How does a protein grip a surface that offers so little to hold? The site considered here, on pantothenate synthetase, is largely a helical face rich in alanine and glycine, bordered by a strand and a few acidic side chains. Small residues let a partner come close, but they provide little to wrap around, so a binder must make use of shape, exposed backbone and the occasional larger side chain.

The target sequence is: MSSSPRPQVIETVAGMRDVVAHEREAGRTIALTPTLGALHAGHVAHVERAAELADVRIVSIFVNPTQFGANEDLDKYPRTMDDDLELLGEMGVPYVFAPSVEEMYPKGPTSTTISAGQVGTMFEGKTRAGHFDGVLTVVAKLLAITTPQFVTFGQKDAQQLFLVRRMITDLNIPVRMEIIETVRDDDGLALSSRNQFLDASQREAATILSTALKAATSAADSGLDAVIAAAQGALMGESRAELDYFSVVNTETFTPVPDGFRGPATAIVAARVGDTRLIDNSSLYVG

The starting design is an 86-residue minibinder: GKTIREVFAEMTKIIVKIAPKDLEDLTKVPINQKNSFEEYEKYNIKLVKKTLKKLKNNKKYKKDLKELKKLLKEYEKLKKEEEKEQ

In silico complex, binder last:
Amino acid sequence: MSSSPRPQVIETVAGMRDVVAHEREAGRTIALTPTLGALHAGHVAHVERAAELADVRIVSIFVNPTQFGANEDLDKYPRTMDDDLELLGEMGVPYVFAPSVEEMYPKGPTSTTISAGQVGTMFEGKTRAGHFDGVLTVVAKLLAITTPQFVTFGQKDAQQLFLVRRMITDLNIPVRMEIIETVRDDDGLALSSRNQFLDASQREAATILSTALKAATSAADSGLDAVIAAAQGALMGESRAELDYFSVVNTETFTPVPDGFRGPATAIVAARVGDTRLIDNSSLYVG
Amino acid sequence: GKTIREVFAEMTKIIVKIAPKDLEDLTKVPINQKNSFEEYEKYNIKLVKKTLKKLKNNKKYKKDLKELKKLLKEYEKLKKEEEKEQ
Repeated sequence: MSSSPRPQVIETVAGMRDVVAHEREAGRTIALTPTLGALHAGHVAHVERAAELADVRIVSIFVNPTQFGANEDLDKYPRTMDDDLELLGEMGVPYVFAPSVEEMYPKGPTSTTISAGQVGTMFEGKTRAGHFDGVLTVVAKLLAITTPQFVTFGQKDAQQLFLVRRMITDLNIPVRMEIIETVRDDDGLALSSRNQFLDASQREAATILSTALKAATSAADSGLDAVIAAAQGALMGESRAELDYFSVVNTETFTPVPDGFRGPATAIVAARVGDTRLIDNSSLYVG
Repeated sequence: GKTIREVFAEMTKIIVKIAPKDLEDLTKVPINQKNSFEEYEKYNIKLVKKTLKKLKNNKKYKKDLKELKKLLKEYEKLKKEEEKEQ
């Protein structure tokens, strides 16, 4: 019965494995939603979908130090455990895995790692050196600890989604990845825990990412150059955004499509508004 | 009224529609450098003028060309006002 006001919080690998063993012995299937905490409506969408897929939902809350660089916001990342547990309890989530850094990395964070390869150094990986190696390593650990039938990941982090999917395939991990469509505010801004760092003016400027993606998709029938020109035109209209990249990538390789490309693709964009880095993406068919 | 950047956004929408085969130089402007807008402005205005000349008698795009001319005049007005304030 999932009517408890709060989930059972498990802080150790051994404790989490005991829960998994118990639920599997009972014949129940498991879905994992990995999170850094500071939950919002985007995470609610994960948890709702997980309830449709599996008998038991596990939400992990772990601010993973290995995916934050020296100059990134690890210490400033929002930590709202009591609010998160209240929300998850209202949703009927039975278990939260919330290990310490020492529990996840008892011999330090650099012992065994997974490499994201060449794509891991592109786009977000260029600005955030080592970020995707850290992501893949912690996701592999979480999958090994919880052995779920389903794991949810959001479309907002398209590069992460690609790299995790590739890792699951390449390492023969027996889990099905369920993709959660990006949840947005009414003005198109993709939900993110980092949105809370935007002041009112910056919040207004941040909508330029979704505007540029709409311009790109609206131009798709006119070819690749039209897609790029439409998006760049929109982005240059917002002086409060420092644009890092706009690219049309092959969804299956996550590399830029060649000149004159026609077919399905993903448009990706990154910009900094104030001190906040924002990303977004959209699927399109280049005609 | 509209800013120079907003006028460029509107002009680009039209150019993408009426001259999609002429966009290569604009798409190659670096977007993540200190002077990216200035370079984008230079290439965009050059492309607008080229398109107006190339398509001046094209009946298919008559309304689009009229609006593009209007926007170019608006840009030139805003640019003069910006220079007076400097």

All structures and effects described here are computed predictions about the interface, not measurements.

In the starting model, the binder's first helix lays T12 against target G233 and V16 against target A226, A229 and A230, while its R5 hydrogen-bonds to the backbone of target M236. The second helix contributes L23, T27 and a salt bridge from K28 to target D259. A loop carries I31 and N32 to the target's strand, and the third helix brings F37 and Y40 to target M236. Each design below is compared with the reference, meaning the best design so far. Substitutions always refer to the binder.

Design 1. What happens when L23I and I31V are made together? L23, in the second helix, rests on target D225, A226 and A229. I31, in the loop, nestles among target Q232, M236, L243, Y245 and F246.

Prediction: The pair is expected to hurt badly. I23 keeps the same neighbors, but V31 reaches only L243 and Y245. Binder N32 also loses its contact and hydrogen bond with target D244, and binder Y40 its hydrogen bond to the backbone of target G233. Valine is a carbon shorter than isoleucine and may leave the pocket underfilled, although a contribution from L23I cannot be excluded. The starting design remains the reference.

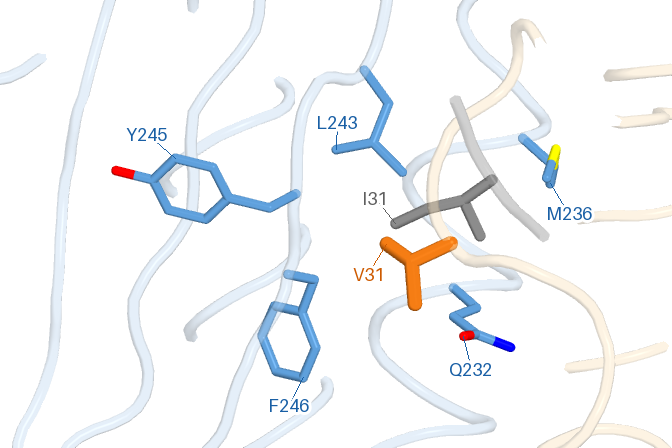
I31V beside target Q232, M236, L243, Y245 and F246, with the old side chain in gray, the new one in orange and target residues in blue. Each close-up shows one of several predicted models, with close polar atoms joined by dashes; the text goes by what most predictions agree on, which may be fewer bonds.

Design 2. What does S36A do? S36 sits in the third helix and only grazes target M236.

Prediction: No real change is expected. A36 grazes M236 just as serine does, and binder I31 adds a contact with target D244. The serine hydroxyl seems to contribute little here, and the substitution is not kept.

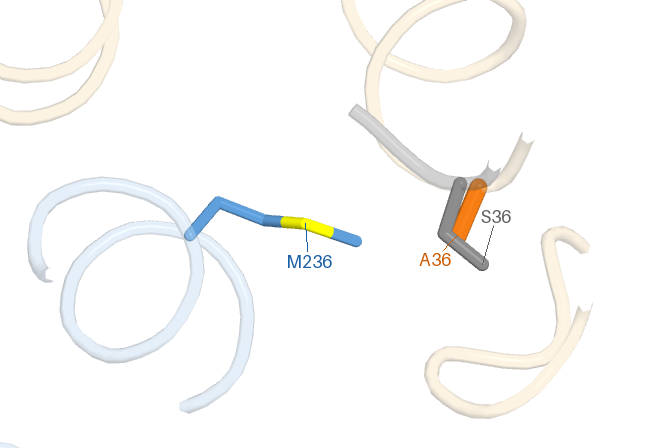
S36A near target M236.

Design 3. How does the binder respond to E39L? E39, also in the third helix, has no lasting contact with the target.

Prediction: This substitution is expected to help. L39 makes no lasting contact either, so the contacts do not explain the gain. Leucine might steady the binder's own packing, or removing a negative charge might suit an acidic target, but both ideas are conjecture. The design with E39L becomes the reference.

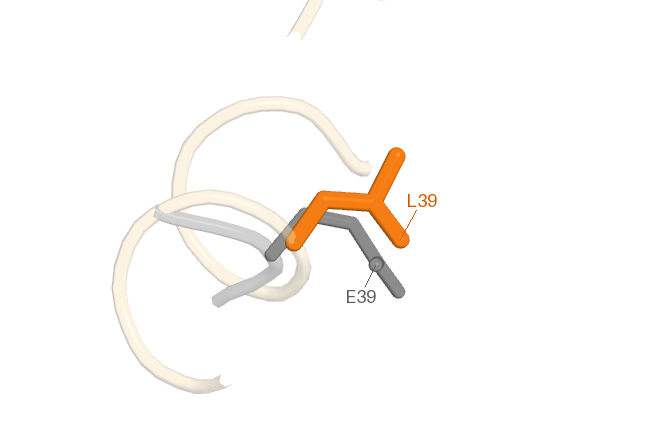
E39L, with no target residue close enough to be drawn.

Design 4. What follows from L26I? L26, in the second helix, lightly brushes target A229 and Q232.

Prediction: The effect is expected to be neutral. I26 settles against A229, but moving the branch point of a hydrophobic side chain at this marginal contact apparently matters little. The reference keeps L26.

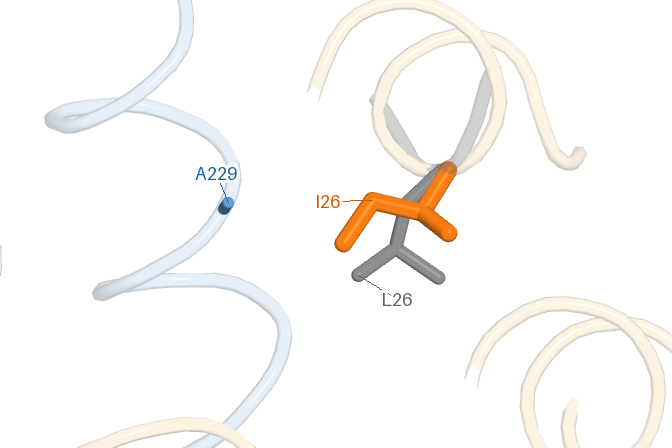
L26I next to target A229.

Design 5. What is the effect of reversing a charge with E24R? E24, in the second helix, makes only glancing contact with target D225.

Prediction: The reversal is expected to hurt severely. The variant cannot be placed on the target with confidence, so there are no new contacts to interpret. Simple electrostatics would suggest that arginine suits a nearby aspartate better than glutamate does, and the original contacts do not explain the loss. E24 may instead support the binder's own structure, and it stays in the reference.

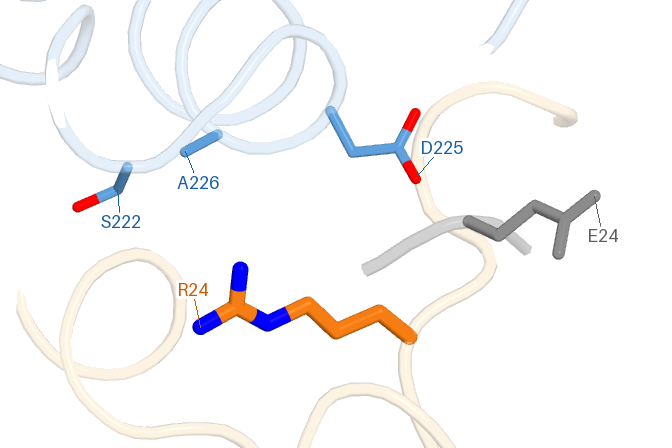
E24R laid onto the reference pose, near target S222, D225 and A226.

Design 6. How does I31L compare? In the current reference, the loop residue I31 lies against target Q232, M236, L243 and Y245.

Prediction: Leucine is expected to do about as well as isoleucine. L31 retains Q232, L243 and Y245, and trades M236 for F246. The two side chains have the same volume, which suggests that this mostly hydrophobic pocket tolerates a change of shape as long as it stays filled. I31 is retained.

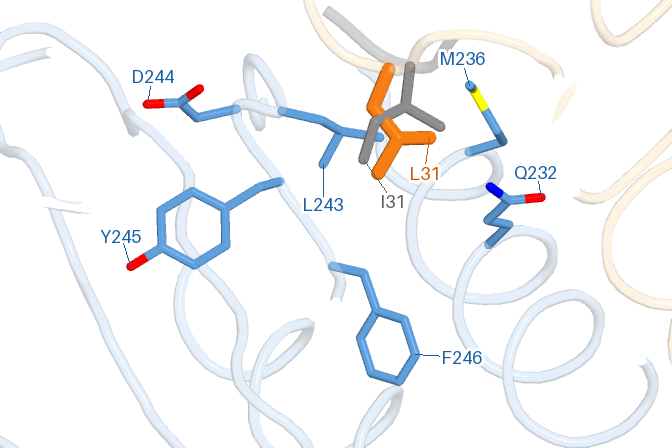
I31L among target Q232, M236, L243, D244, Y245 and F246.

Design 7. What comes of combining F8L and Y40W? F8, in the first helix, has no persistent target contact. Y40, in the third, lies over target G233 and M236.

Prediction: Together they are expected to help. L8 remains out of steady contact, W40 covers the same G233 and M236, and binder I31 regains target F246. Glycine leaves the helix surface open, so a broad indole ring could plausibly lie across it and against the methionine. F8L might instead adjust the binder's core, and neither substitution is tested alone. Both join E39L in the new reference.

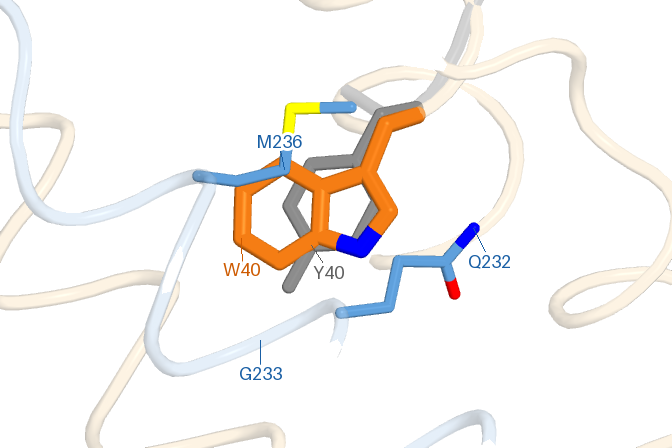
Y40W beside target Q232, G233 and M236.

Design 8. What do Y61H and E85A do as a pair? Y61 is in a loop and E85 near the end of the fourth helix, and neither maintains contact with the target.

Prediction: They are expected to make little difference. H61 and A85 also stay clear of the interface, which probably accounts for the result. Neither is carried forward.

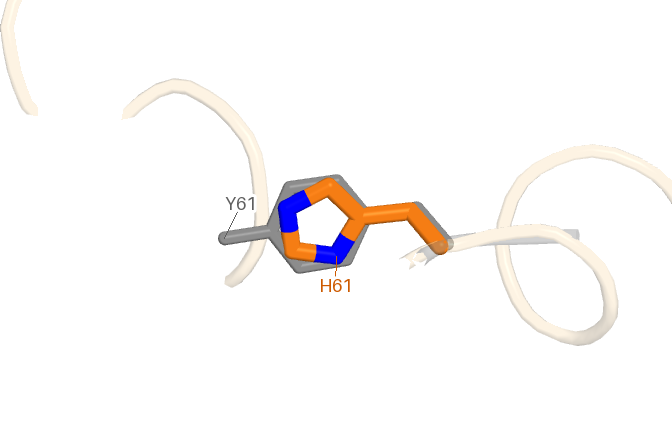
Y61H, with no target residue within drawing range.

Design 9. How does L26I behave now that L8 and W40 are present? L26 still skims target A229 and Q232.

Prediction: Once again the expected effect is negligible. I26 skims the same residues, while binder P20 picks up a contact with target S222. An added contact evidently need not improve a design, and the reference is unchanged.

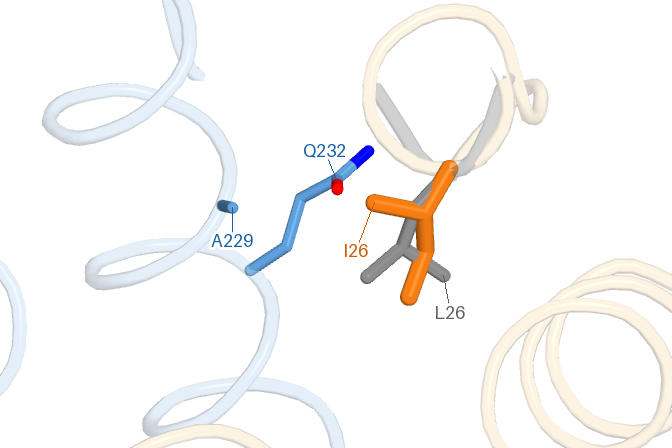
L26I alongside target A229 and Q232.

Design 10. What happens when A9E accompanies E24R? A9, in the first helix, just reaches target G233 and G237, and E24 just reaches target D225.

Prediction: The combination is expected to hurt greatly, and no reliable bound arrangement emerges. Glutamate could be awkward so close to the target's helix backbone. However, E24R causes a large loss by itself in design 5, so this result says little about A9E. Both are discarded.

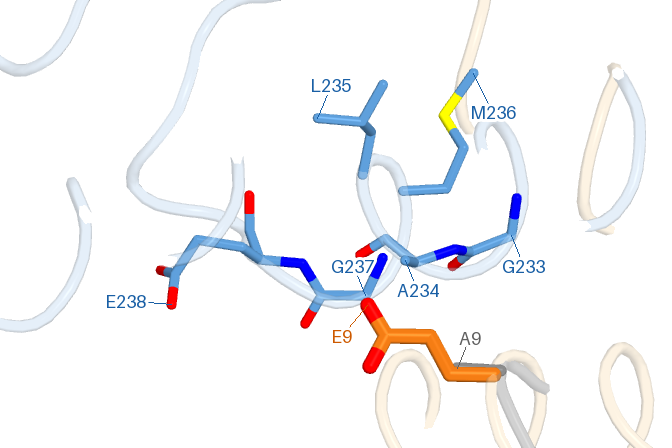
A9E superimposed on the reference pose, facing target G233, A234, L235, M236, G237 and E238.

Design 11. What results from R5L with N32H? R5, in the first helix, hydrogen-bonds to the backbone of target M236 and lies along G237 and S239. N32, in the loop, touches target D244 and hydrogen-bonds to its backbone.

Prediction: These substitutions are expected to hurt heavily, leaving the binder's position uncertain. A leucine side chain cannot form a hydrogen bond, and histidine holds its polar atoms in a different geometry from asparagine. Losing one or both backbone anchors is a likely cause, though their shares cannot be separated. The reference keeps R5 and N32.

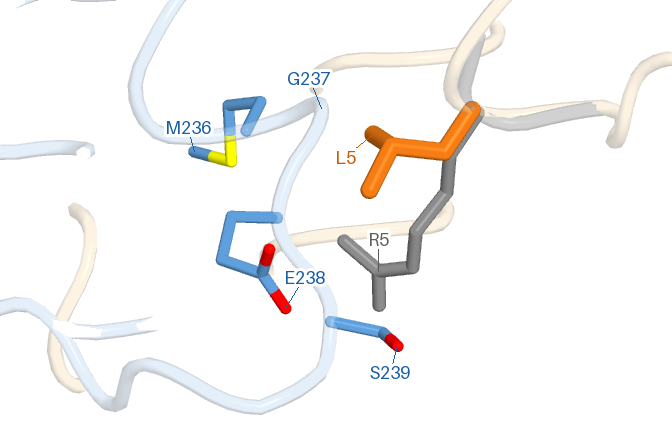
R5L laid onto the reference pose, near target M236, G237, E238 and S239.

Design 12. How does the binder fare with A9R and I31S? A9 sits at the fringe of target G233 and G237, while I31 contacts target Q232, M236, L243, Y245 and F246.

Prediction: The pair is expected to hurt by a wide margin. R9 presses against target G233 and A234, and binder T12 loses G233. S31 keeps only L243 from the old pocket and hydrogen-bonds to the backbone of target D244, while N32 loses its own bond there. A small polar residue probably leaves hydrophobic surface uncovered, echoing the shortened side chain of design 1, but the bulky arginine may also displace the first helix. Neither is kept.

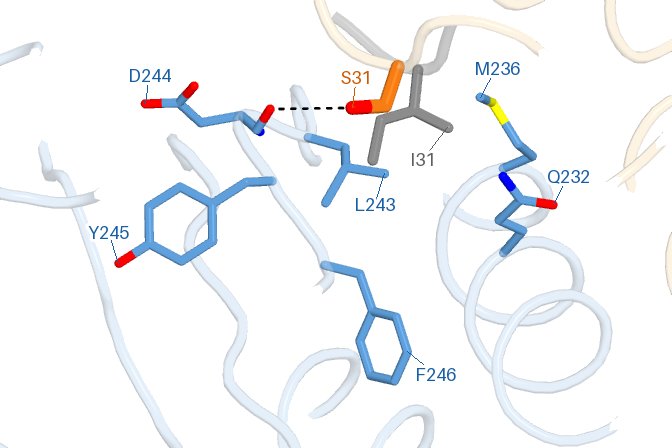
I31S among target Q232, M236, L243, D244, Y245 and F246.

Design 13. What does I31M do on its own? I31 again starts in the pocket formed by target Q232, M236, L243, Y245 and F246.

Prediction: Methionine is expected to neither help nor hurt appreciably. M31 keeps Q232, M236 and L243 and reaches L235, giving up the aromatic Y245 and F246. Binder P20 also meets target S222. As with leucine, comparable hydrophobic bulk seems sufficient even when the exact partners shift. The reference retains I31.

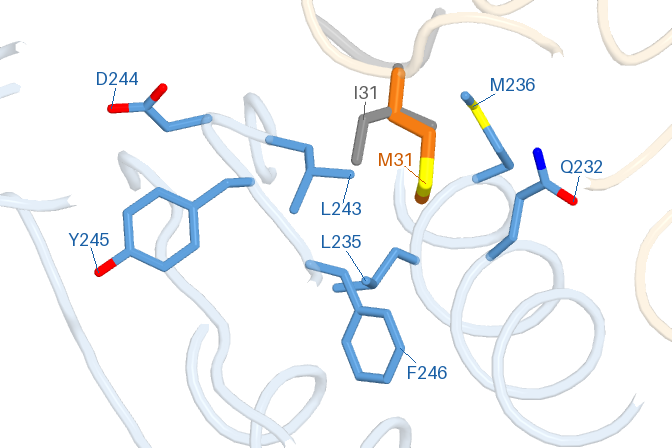
I31M with target Q232, L235, M236, L243, D244, Y245 and F246.

Design 14. What happens when L26I and I31M are combined? L26 lies at the edge of target A229 and Q232, and I31 occupies its pocket between Q232, M236 and the strand.

Prediction: The design is expected to be level with the reference. The backbone of I26 hydrogen-bonds to Q232, M31 contacts Q232, M236 and L243, and binder P20 touches target S222. These rearrangements appear to balance out, as each substitution's do separately, and neither is adopted.

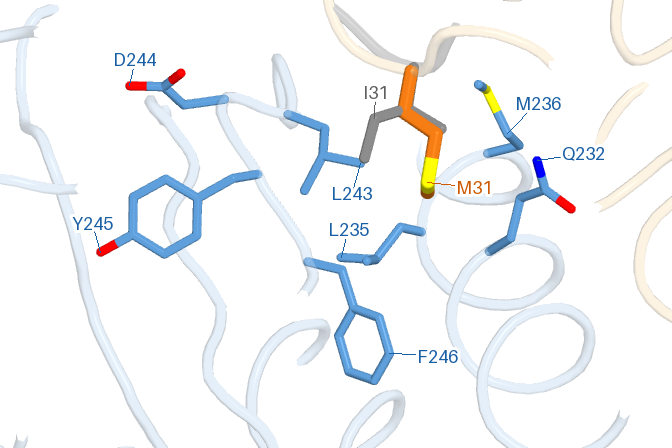
I31M, in the design that also carries L26I, with target Q232, L235, M236, L243, D244, Y245 and F246.

Design 15. What is the effect of L26E with F37M? L26 has only slight contact with target A229 and Q232, and F37, in the third helix, now only brushes target M236.

Prediction: The two are expected to hurt a great deal, and the model finds no trustworthy placement for the binder. Such light contacts do not explain so large a loss. Since isoleucine is tolerated at position 26, a charge there may disrupt hydrophobic packing, or the F37 ring may be needed to brace the fold. Either or both could be responsible, and neither substitution is kept.

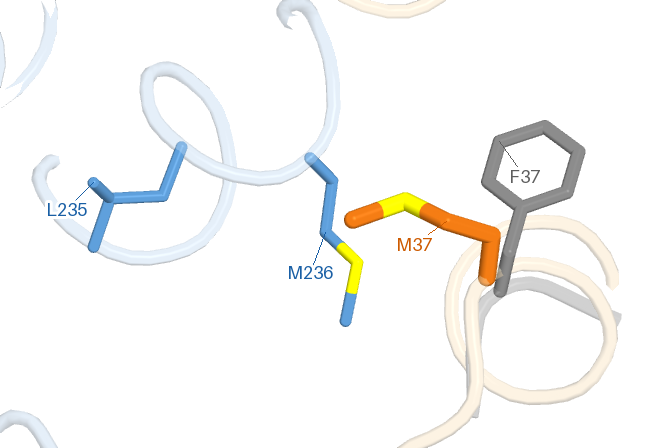
F37M superimposed on the reference pose, near target L235 and M236.

The best design overall is design 7, which carries F8L, E39L and Y40W. It is predicted to improve on the start, and its interface is modelled with confidence.

Its sequence is: GKTIREVLAEMTKIIVKIAPKDLEDLTKVPINQKNSFELWEKYNIKLVKKTLKKLKNNKKYKKDLKELKKLLKEYEKLKKEEEKEQ

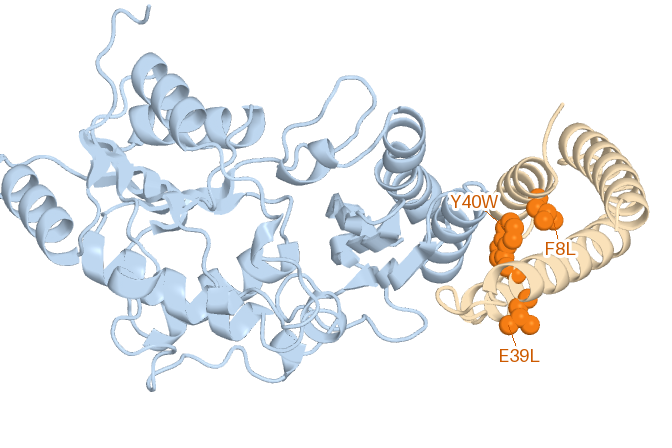
The whole final complex, with the target in pale blue, the binder in pale orange and the side chains that differ from the start as orange spheres.

For this target, the predictions favor close nonpolar packing along the helix, flanked by polar anchors. Binder T12, V16, L23 and T27 cover the face from target D225 to G233 with small to medium side chains. Position 40 offers an aromatic ring to target G233 and M236, with tryptophan favored when accompanied by L8. Position 31 suits a substantial hydrophobic residue, whether isoleucine, leucine or methionine, in the pocket around target Q232 and L243. At the edges, the best model keeps R5 and N32 bonded to the backbones of target M236 and D244, and K28 paired with target D259. Away from direct contact, leucine is favored over glutamate at position 39.

The clearest single substitution to avoid is E24R. The predictions also argue against shrinking position 31, replacing the R5 and N32 anchors, putting a long charged residue at position 9, and combining a charge at 26 with the loss of F37, although each of those warnings rests on paired substitutions.